# Antibody substitutions at a glutamate-bearing face of a peptidoglycan-binding protein

A glutamate on a helix, with proline and glycine close by, marks the site considered here on a peptidoglycan-binding protein from Cyanophyceae. The binder is an antibody Fv. All complexes are models, and the binding outcomes drawn from them are predictions rather than measurements.

Target sequence: MSQQHPSILSRGAQGPEVERLQGELTHLGYDLGSAGVDGIFGEYTEKAVIAFQKDNNITVDGIVGPETGKTLGARLAA

Starting Fv: VH: EVQLQESGPGLVKPGGSLSLSCAASGFTVSNKQMSWVRQTPERGLEWVAYIYPKSNNSYAPSTVKGRFTVSRDNAKNTLYLQMNSLTSEDTAVYYCAAYFRRKRKRTYYWGQGTLVTVSS VL: DIQMTQSPASLSASVGDRVTITCRASENILILLAWYQQKPGKSPKLLVYNANKLAEGVPSRFSGSGSGTDFSLTISSLQPEDFATYYCQHTYSESRTFGSGTKLEIK

This is the structural model for those sequences.
């Protein structure tokens, strides 16, 4: 079940990996605002990543790197 | 008003290459996620290529990856699908589609489709 | 690749009926599931995205539900214009795979 993001994702990123991240955040109850799941890492996706990082006591930088990716995988597996 | 119109040669021999075009009006092609979707009666719908706003990176499923590439010509407001190494399995109606986010809702606008036949 | 299994392949129903069609993914796709409607000779139309969000201009008699691997589309009171083929599609991976379709016919 745990699936890590193979690349670092941050504000300005686009693609299927961003769509998957947005789906993961939505599934876990984070708000993506009016943008929703669109495959574009914008302001609302960054805020959701920040909120996720805070809730899980990991580095809060709004960037999905190895730490945040692993933590997302762990939360989705629970 | 949004309009999409596909065009292309329509017939190609196996092993050949073909480029489809999709002329757009009522919006700027580079500002939208643009896609190509194909359909046959036997296999139904298949998403075969797409590209995100203001990006040159093309995405495709494994069945056509490396063979199909989507691109844009912003000056002509036109989307292209380059198809290489074609086989009879690529015979289908090809639709161009544009992804729109309006207010709090989503939709796609579609062309009417163009038939590509891969046959000797 | 993620496979999408739709059932039934075809269904007969009458105007006014409540209809539910299903879609199963071969692995967990969270809520990244869309539904499309297609009438003969016409382009597809997005009905539902992210499992349960109605697309622009879609009547409220349509609803989507599910998460994980099991999803459904419900039409609460069929209208004459709803007789069409319905496709599910995941957007969880680069492939964006469709199901094989469910043809809804008038009884």
């Amino acid at each position: 079940m745990s699936q890590q993001h193979p690349s670092i994702l941050s504000r300005g990123a686009q693609g299927p990996e961003v769509e998957r991240l947005q789906g993961e955040l939505t599934h876990l109850g984070y708000d993506l605002g009016s943008a929703g799941v669109d495959g574009i890492f914008g302001e609302y996706t960054e805020k959701a990543v920040i909120a996720f990082q805070k809730d899980n006591n990991i580095t809060v930088d709004g960037i999905v790197g190895p730490e945040t990716g692993k933590t997302l995988g762990a939360r989705l597996a629970a | 008003e949004v309009q999409l119109q596909e065009s292309g040669p329509g017939l190609v021999k196996p092993g050949g290459s073909l480029s489809l075009s999709c002329a757009a009006s009522g919006f700027t092609v580079s500002n939208k996620q643009m896609s190509w979707v194909r359909q046959t009666p036997e296999r139904g719908l298949e998403w075969v290529a797409y590209i995100y706003p203001k990006s040159n990176n093309s995405y495709a499923p494994s069945t056509v990856k490396g063979r199909f590439t989507v691109s844009r010509d912003n000056a002509k407001n036109t989307l292209y699908l380059q198809m290489n190494s074609l086989t009879s399995e690529d015979t289908a109606v090809y639709y161009c589609a544009a992804y729109f986010r309006r207010k709090r809702k989503r939709t796609y606008y579609w062309g009417q489709g163009t038939l590509v036949t891969v046959s000797s | 690749d993620i496979q999408m299994t739709q059932s039934p392949a075809s269904l007969s129903a009458s105007v006014g009926d409540r209809v539910t069609i299903t879609c199963r993914a071969s692995e967990n796709i969270l809520i990244l599931l869309a539904w499309y409607q297609q009438k003969p000779g016409k382009s597809p139309k997005l009905l539902v995205y992210n499992a349960n969000k109605l697309a622009e201009g879609v009547p409220s008699r349509f609803s989507g539900s599910g998460s994980g691997t099991d999803f459904s589309l419900t039409i609460s009171s069929l209208q004459p214009e709803d007789f069409a083929t319905y496709y599910c599609q995941h957007t969880y991976s680069e492939s964006r795979t469709f199901g094989s379709g469910t043809k809804l016919e008038i009884k």

H: and L: mark the binder's heavy and light chains, each numbered sequentially; unprefixed residues belong to the target. Each design is made from, and compared with, the best so far, called the template.

Initially, H:Tyr52 and L:Arg96 engage Glu19, while H:Tyr50 and H:Tyr59 rest against Pro16. CDR-L1 lies along the helix from Gly23 to His27, and CDR-H3 reaches the loop from Ser34 to Asp38.

## H:Tyr59Met + H:Arg106Met

This design is far inferior to the starting Fv by the score. In the template, H:Tyr59 of CDR-H2 packs against Pro16, and H:Arg106 of CDR-H3 hydrogen-bonds to the backbone of Ser34 and Ala35. Methionine offers neither a ring nor a side-chain hydrogen-bond donor. The model yields no reliable placement of the Fv, and either substitution could be responsible.

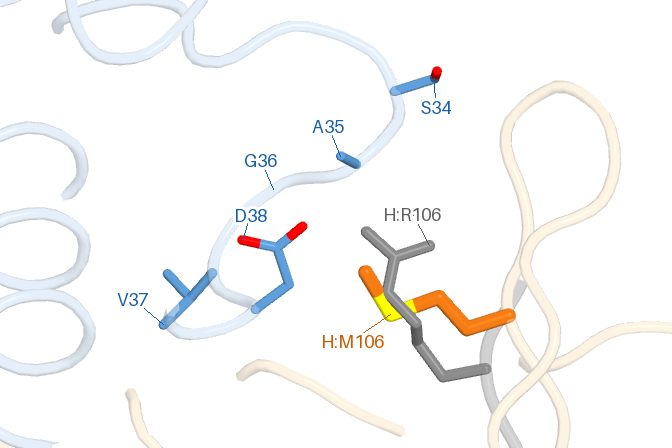
H:Arg106Met beside the Ser34–Asp38 loop, with the old side chain in gray, the new one in orange and target residues in blue. Only one of the repeated predictions is pictured each time, with dashes for its possible hydrogen bonds; a bond that most other predictions lack is treated as absent in the text.

## L:Leu30Ile

By the score, isoleucine is superior, and this design becomes the template. The CDR-L1 leucine lies against Glu24 and His27, whereas isoleucine meets Gly23 and Glu24. Neighboring L:Ile31 picks up His27, and L:Leu32 lets go of Val37. Branching nearer the backbone may seat the loop better over the patch of helix that Gly23 leaves open.

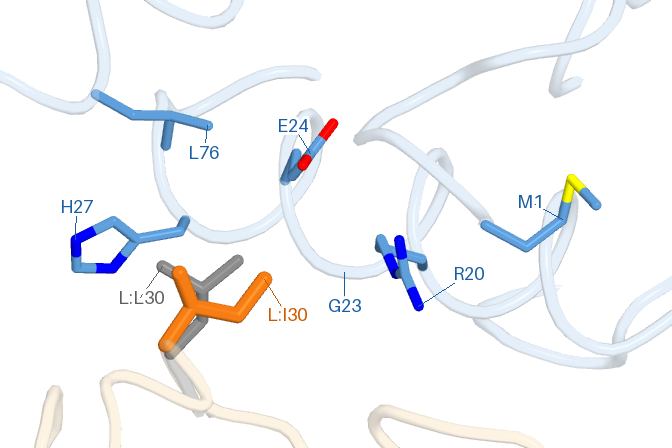
L:Leu30Ile near Arg20, Gly23, Glu24 and His27.

## L:Leu32Phe

Phenylalanine gives a far inferior score. The leucine it replaces sits directly on Gly23, and with the ring in its place the binding arrangement becomes uncertain. Both side chains are hydrophobic, so size or shape is the likelier problem this close to the helix.

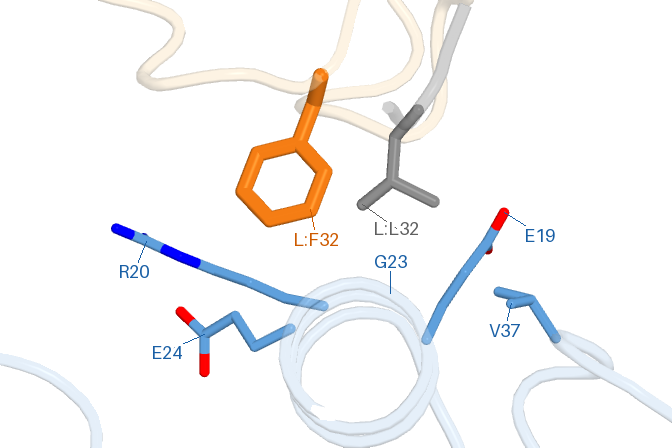
L:Leu32Phe near Glu19, Gly23 and Val37.

## H:Tyr59Glu

The score puts this design far below the template. H:Tyr59 covers Gly15 and Pro16, and the glutamate variant has no dependable modeled pose. Aromatic rings stack well on proline, while a carboxylate is costly to bury there, which suggests that the ring matters. Its loss could also account for the earlier methionine pair's result.

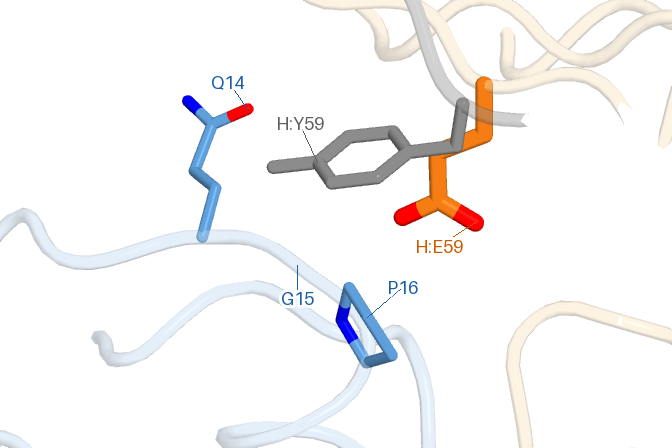
H:Tyr59Glu beside Gln14, Gly15 and Pro16.

## H:Ser55Ile

This substitution is inferior by the score. The CDR-H2 serine hydrogen-bonds to Gln14, whereas isoleucine can only lean against it, and H:Arg101 also loses its packing with Ala35. A polar partner appears to suit this glutamine better than added hydrophobic bulk.

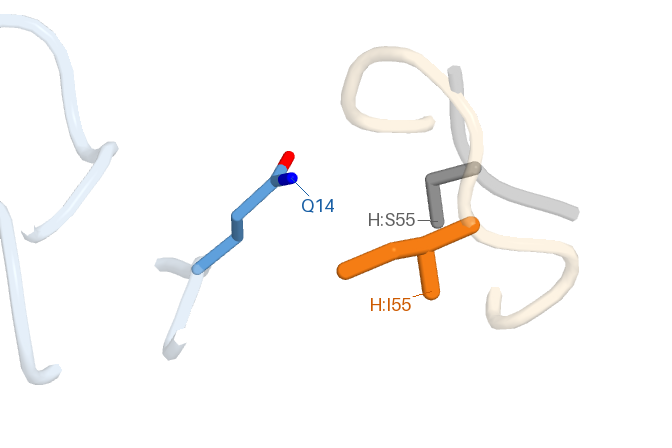
H:Ser55Ile next to Gln14.

## H:Pro53Val

Valine leaves the score essentially level, and the template is retained. It preserves proline's packing against Ile40 but not the backbone hydrogen bond to Gln14, while H:Arg101 gains packing with Asp38. These changes may offset each other, or a compact nonpolar group facing Ile40 may suffice.

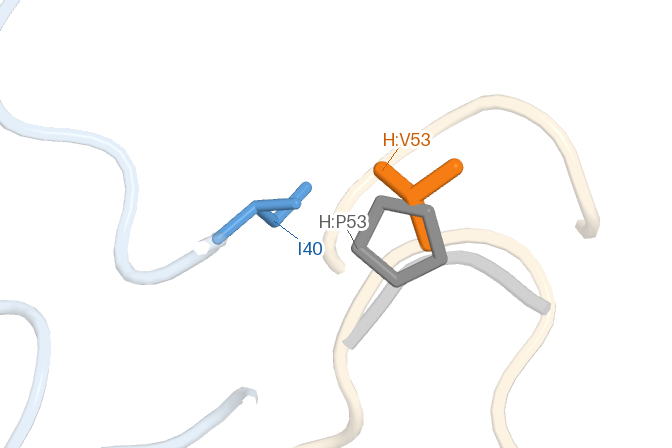
H:Pro53Val next to Ile40.

## H:Lys32Tyr + H:Asn57Thr

Together these substitutions prove superior by the score, and both enter the template. Neither position, in CDR-H1 and CDR-H2 respectively, touches the target consistently before or after. The only gain is H:Arg101 packing against Asp38, which also appears with H:Pro53Val without benefit. The contacts therefore leave the result unexplained, and neither substitution can be credited alone.

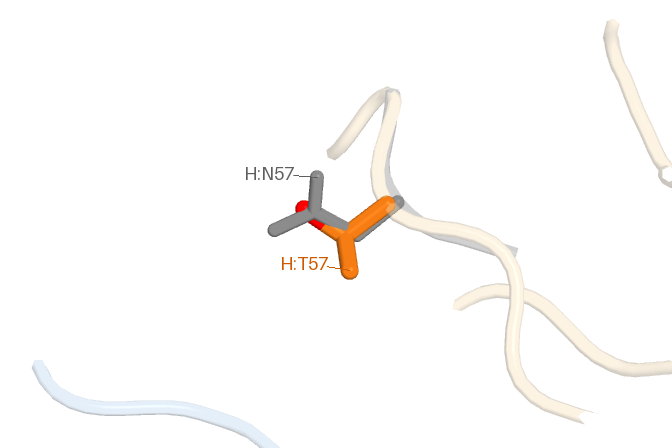
H:Asn57Thr, with no target residue close enough to be drawn.

## H:Tyr99Arg

Arginine is superior by the score and is carried forward. The CDR-H3 tyrosine only grazes Val37, but arginine forms a salt bridge with Glu19, packs against Asp38 and hydrogen-bonds to its backbone. Its neighbors rearrange: H:Arg101 gives up its salt bridge and packing with Asp38 for hydrogen bonds to Ser34, and H:Arg106 exchanges the backbone of Ala35 for that of Val37. The benefit plausibly comes from a long, positive side chain linking the acidic helix residue to the adjacent loop.

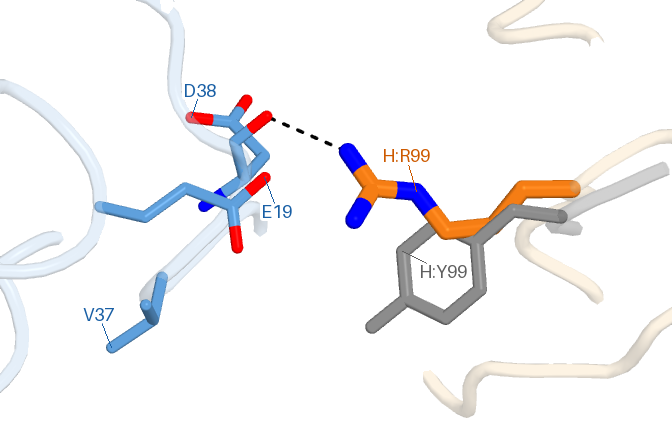
H:Tyr99Arg among Glu19, Val37 and Asp38.

## H:Arg104Gly

The score hardly distinguishes this design from the template, which stays. Glycine abandons the CDR-H3 arginine's packing against Ser34, and L:Glu94 loses touch with Pro16. Both contacts seem dispensable, so not every arginine in this loop appears to contribute.

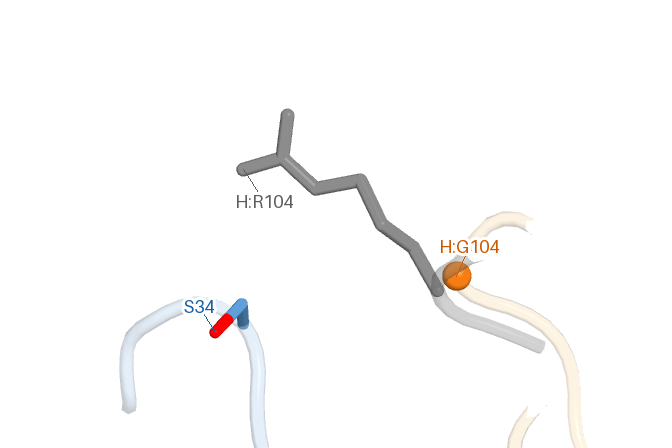
H:Arg104Gly beside Ser34.

## H:Tyr52Phe + L:Arg96Asn

The pair is inferior by the score. Without the hydroxyl, H:Phe52 cannot hydrogen-bond to Glu19; it keeps Gln14, Gly15 and Gly39 and reaches Ile40, but leaves Pro16 and Glu19. In CDR-L3, L:Asn96 makes no stable contact where arginine formed a salt bridge with Glu19, and H:Arg99 loses its own bridge too. New contacts to Glu19 from L:Thr91 and L:Leu32 apparently do not compensate, although the cost cannot be divided between the substitutions.

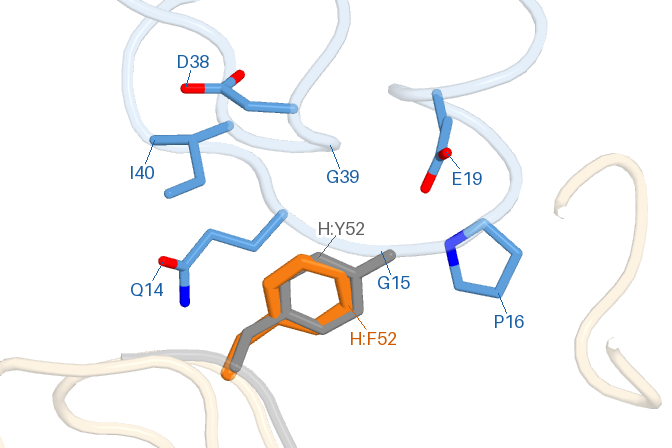
H:Tyr52Phe surrounded by Gln14, Gly15, Pro16, Glu19, Gly39 and Ile40.

## H:Arg104Tyr + L:Leu32Lys

With these substitutions the design is far inferior by the score. The original residues pack against Ser34 and Gly23 respectively, but the variant cannot be placed with confidence. Since H:Arg104 can be removed harmlessly and L:Leu32 does not tolerate phenylalanine, a charged lysine pressed against the helix is the likelier cause. A clash from the tyrosine remains possible.

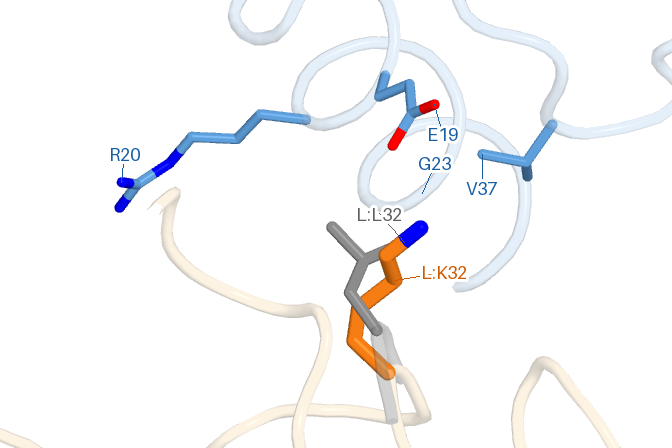
L:Leu32Lys near Glu19, Arg20, Gly23 and Val37.

## L:Ile31Tyr

Tyrosine scores as inferior to isoleucine. It retains the packing against Gly23, Thr26 and His27 and adds a hydrogen bond to the Gly23 backbone, while H:Tyr59 gains one to the Gln14 backbone. However, L:Asn50 parts from Val37, H:Arg99 stops packing against Asp38, and H:Arg101 loses a hydrogen bond to Ser34. The larger ring may shift the Fv at the expense of its hold on the target loop.

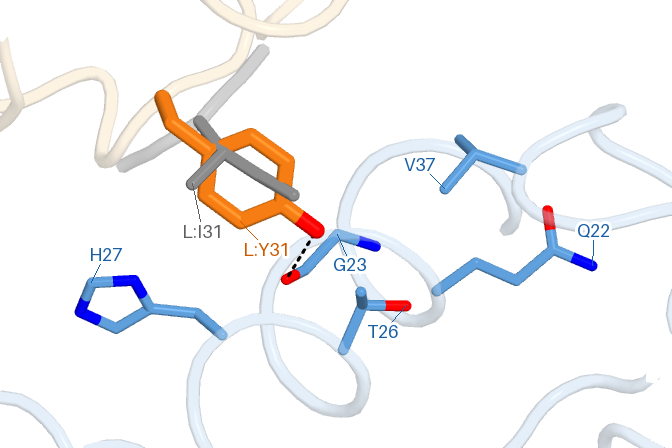
L:Ile31Tyr near Gly23, Thr26, His27 and Val37.

## L:Ile31His + L:Tyr92Trp

This combination yields a far inferior score. Histidine keeps the helix contacts of isoleucine and adds a hydrogen bond to Thr26, while tryptophan extends the CDR-L3 packing from Arg20 to Glu24. As with L:Ile31Tyr, L:Asn50 loses Val37, hinting that a ring at L:31 fits poorly. The contacts do not explain the size of the drop, and the tryptophan's share is unknown.

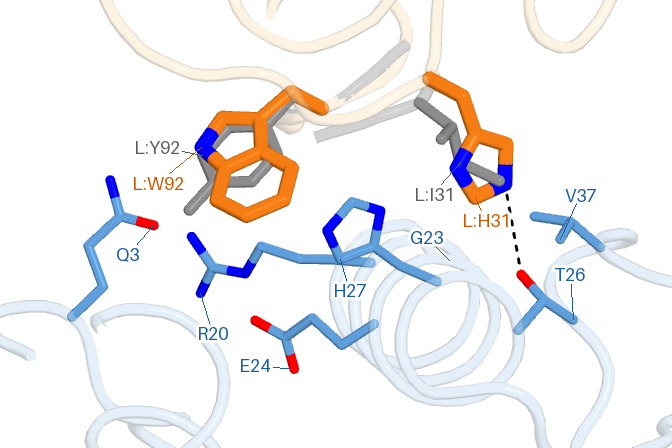
L:Ile31His + L:Tyr92Trp near Arg20, Gly23, Glu24, Thr26 and His27.

## L:Arg96Ser

Serine here is inferior by the score. The salt bridge from L:Arg96 to Glu19 disappears, as does that from H:Arg99, and L:Leu32 moves from Gly23 to Glu19. L:Thr91 again supplies a neutral hydrogen bond to the glutamate. Because H:Tyr52 is unchanged, losing this arginine is enough to lower predicted binding, probably because a short, uncharged side chain cannot sustain the charge network around Glu19.

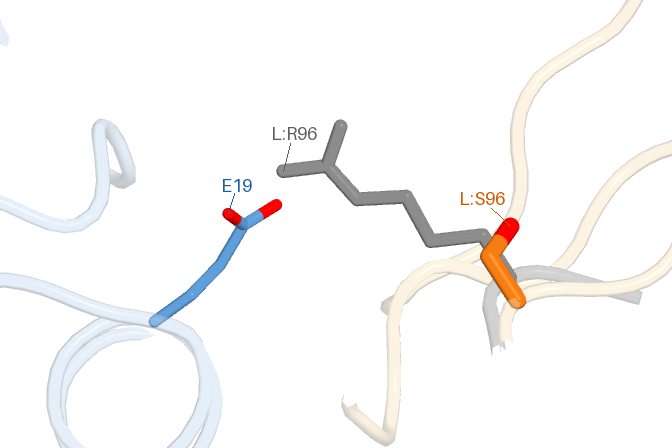
L:Arg96Ser facing Glu19.

## H:Tyr50Ile + H:Arg106Leu

Judged by the score, this design is far inferior. H:Ile50 gives up the tyrosine's packing against Pro16 and merely brushes Glu19. H:Leu106 makes no lasting contact where arginine bonded to the Val37 backbone. H:Arg99 takes over that backbone bond but loses its Glu19 salt bridge and its bond to Asp38, and new contacts with Gln14 do not appear to compensate. Either substitution may be responsible, since both remove a distinct attachment point.

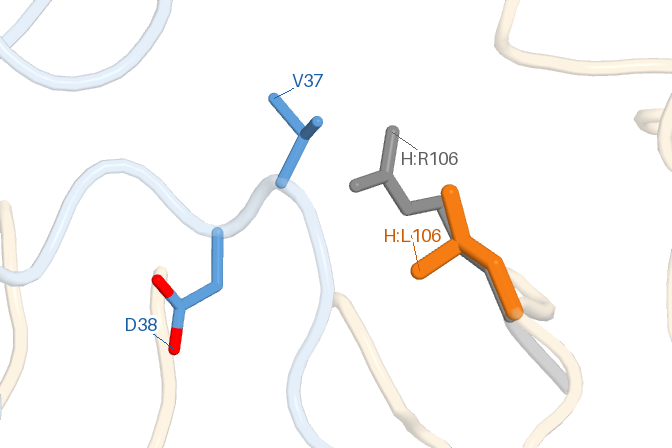
H:Arg106Leu beside Val37 and Asp38.

## The resulting design and what the site favors

The best design carries L:Leu30Ile + H:Lys32Tyr + H:Asn57Thr + H:Tyr99Arg. It is far superior to the starting Fv by the score, and its interface is predicted with confidence.

Final Fv: VH: EVQLQESGPGLVKPGGSLSLSCAASGFTVSNYQMSWVRQTPERGLEWVAYIYPKSNTSYAPSTVKGRFTVSRDNAKNTLYLQMNSLTSEDTAVYYCAARFRRKRKRTYYWGQGTLVTVSS VL: DIQMTQSPASLSASVGDRVTITCRASENIIILLAWYQQKPGKSPKLLVYNANKLAEGVPSRFSGSGSGTDFSLTISSLQPEDFATYYCQHTYSESRTFGSGTKLEIK

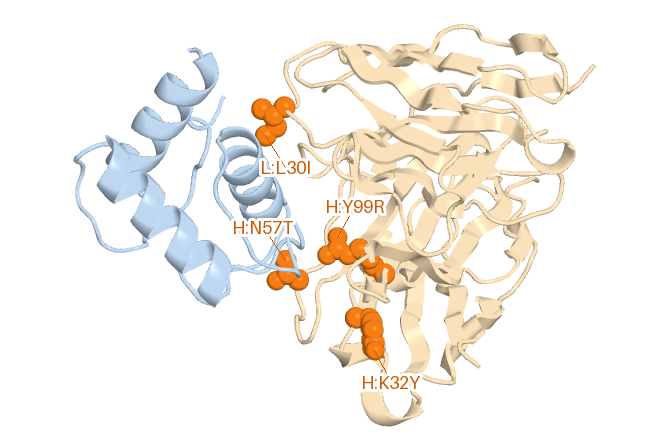
The whole final complex, with the target in pale blue, the binder in pale orange and side chains that differ from the start as orange spheres.

The predictions favor surrounding Glu19 with long, positive side chains at H:99 and L:96, alongside the hydroxyl of H:Tyr52, whose separate value is untested. Over Gly15 and Pro16 they favor aromatic rings, most clearly H:Tyr59 and possibly H:Tyr50. Along the helix from Gly23 to His27, the preferred side chains are branched and aliphatic: L:Ile30, L:Ile31 and L:Leu32.

Gln14 suits a small polar partner at H:55, and Ile40 accepts proline or valine at H:53. The Ser34–Asp38 loop receives hydrogen bonds from CDR-H3 arginines; H:Arg104 is dispensable, while H:Arg106 seems worth keeping, though it is only ever replaced as part of a pair.

The models argue against rings at L:31 or L:32, a negative charge at H:59, hydrophobic bulk at H:55 and short, neutral residues at L:96. An extra local contact does not ensure better predicted binding, particularly when contacts with Glu19 or the neighboring loop are lost in exchange.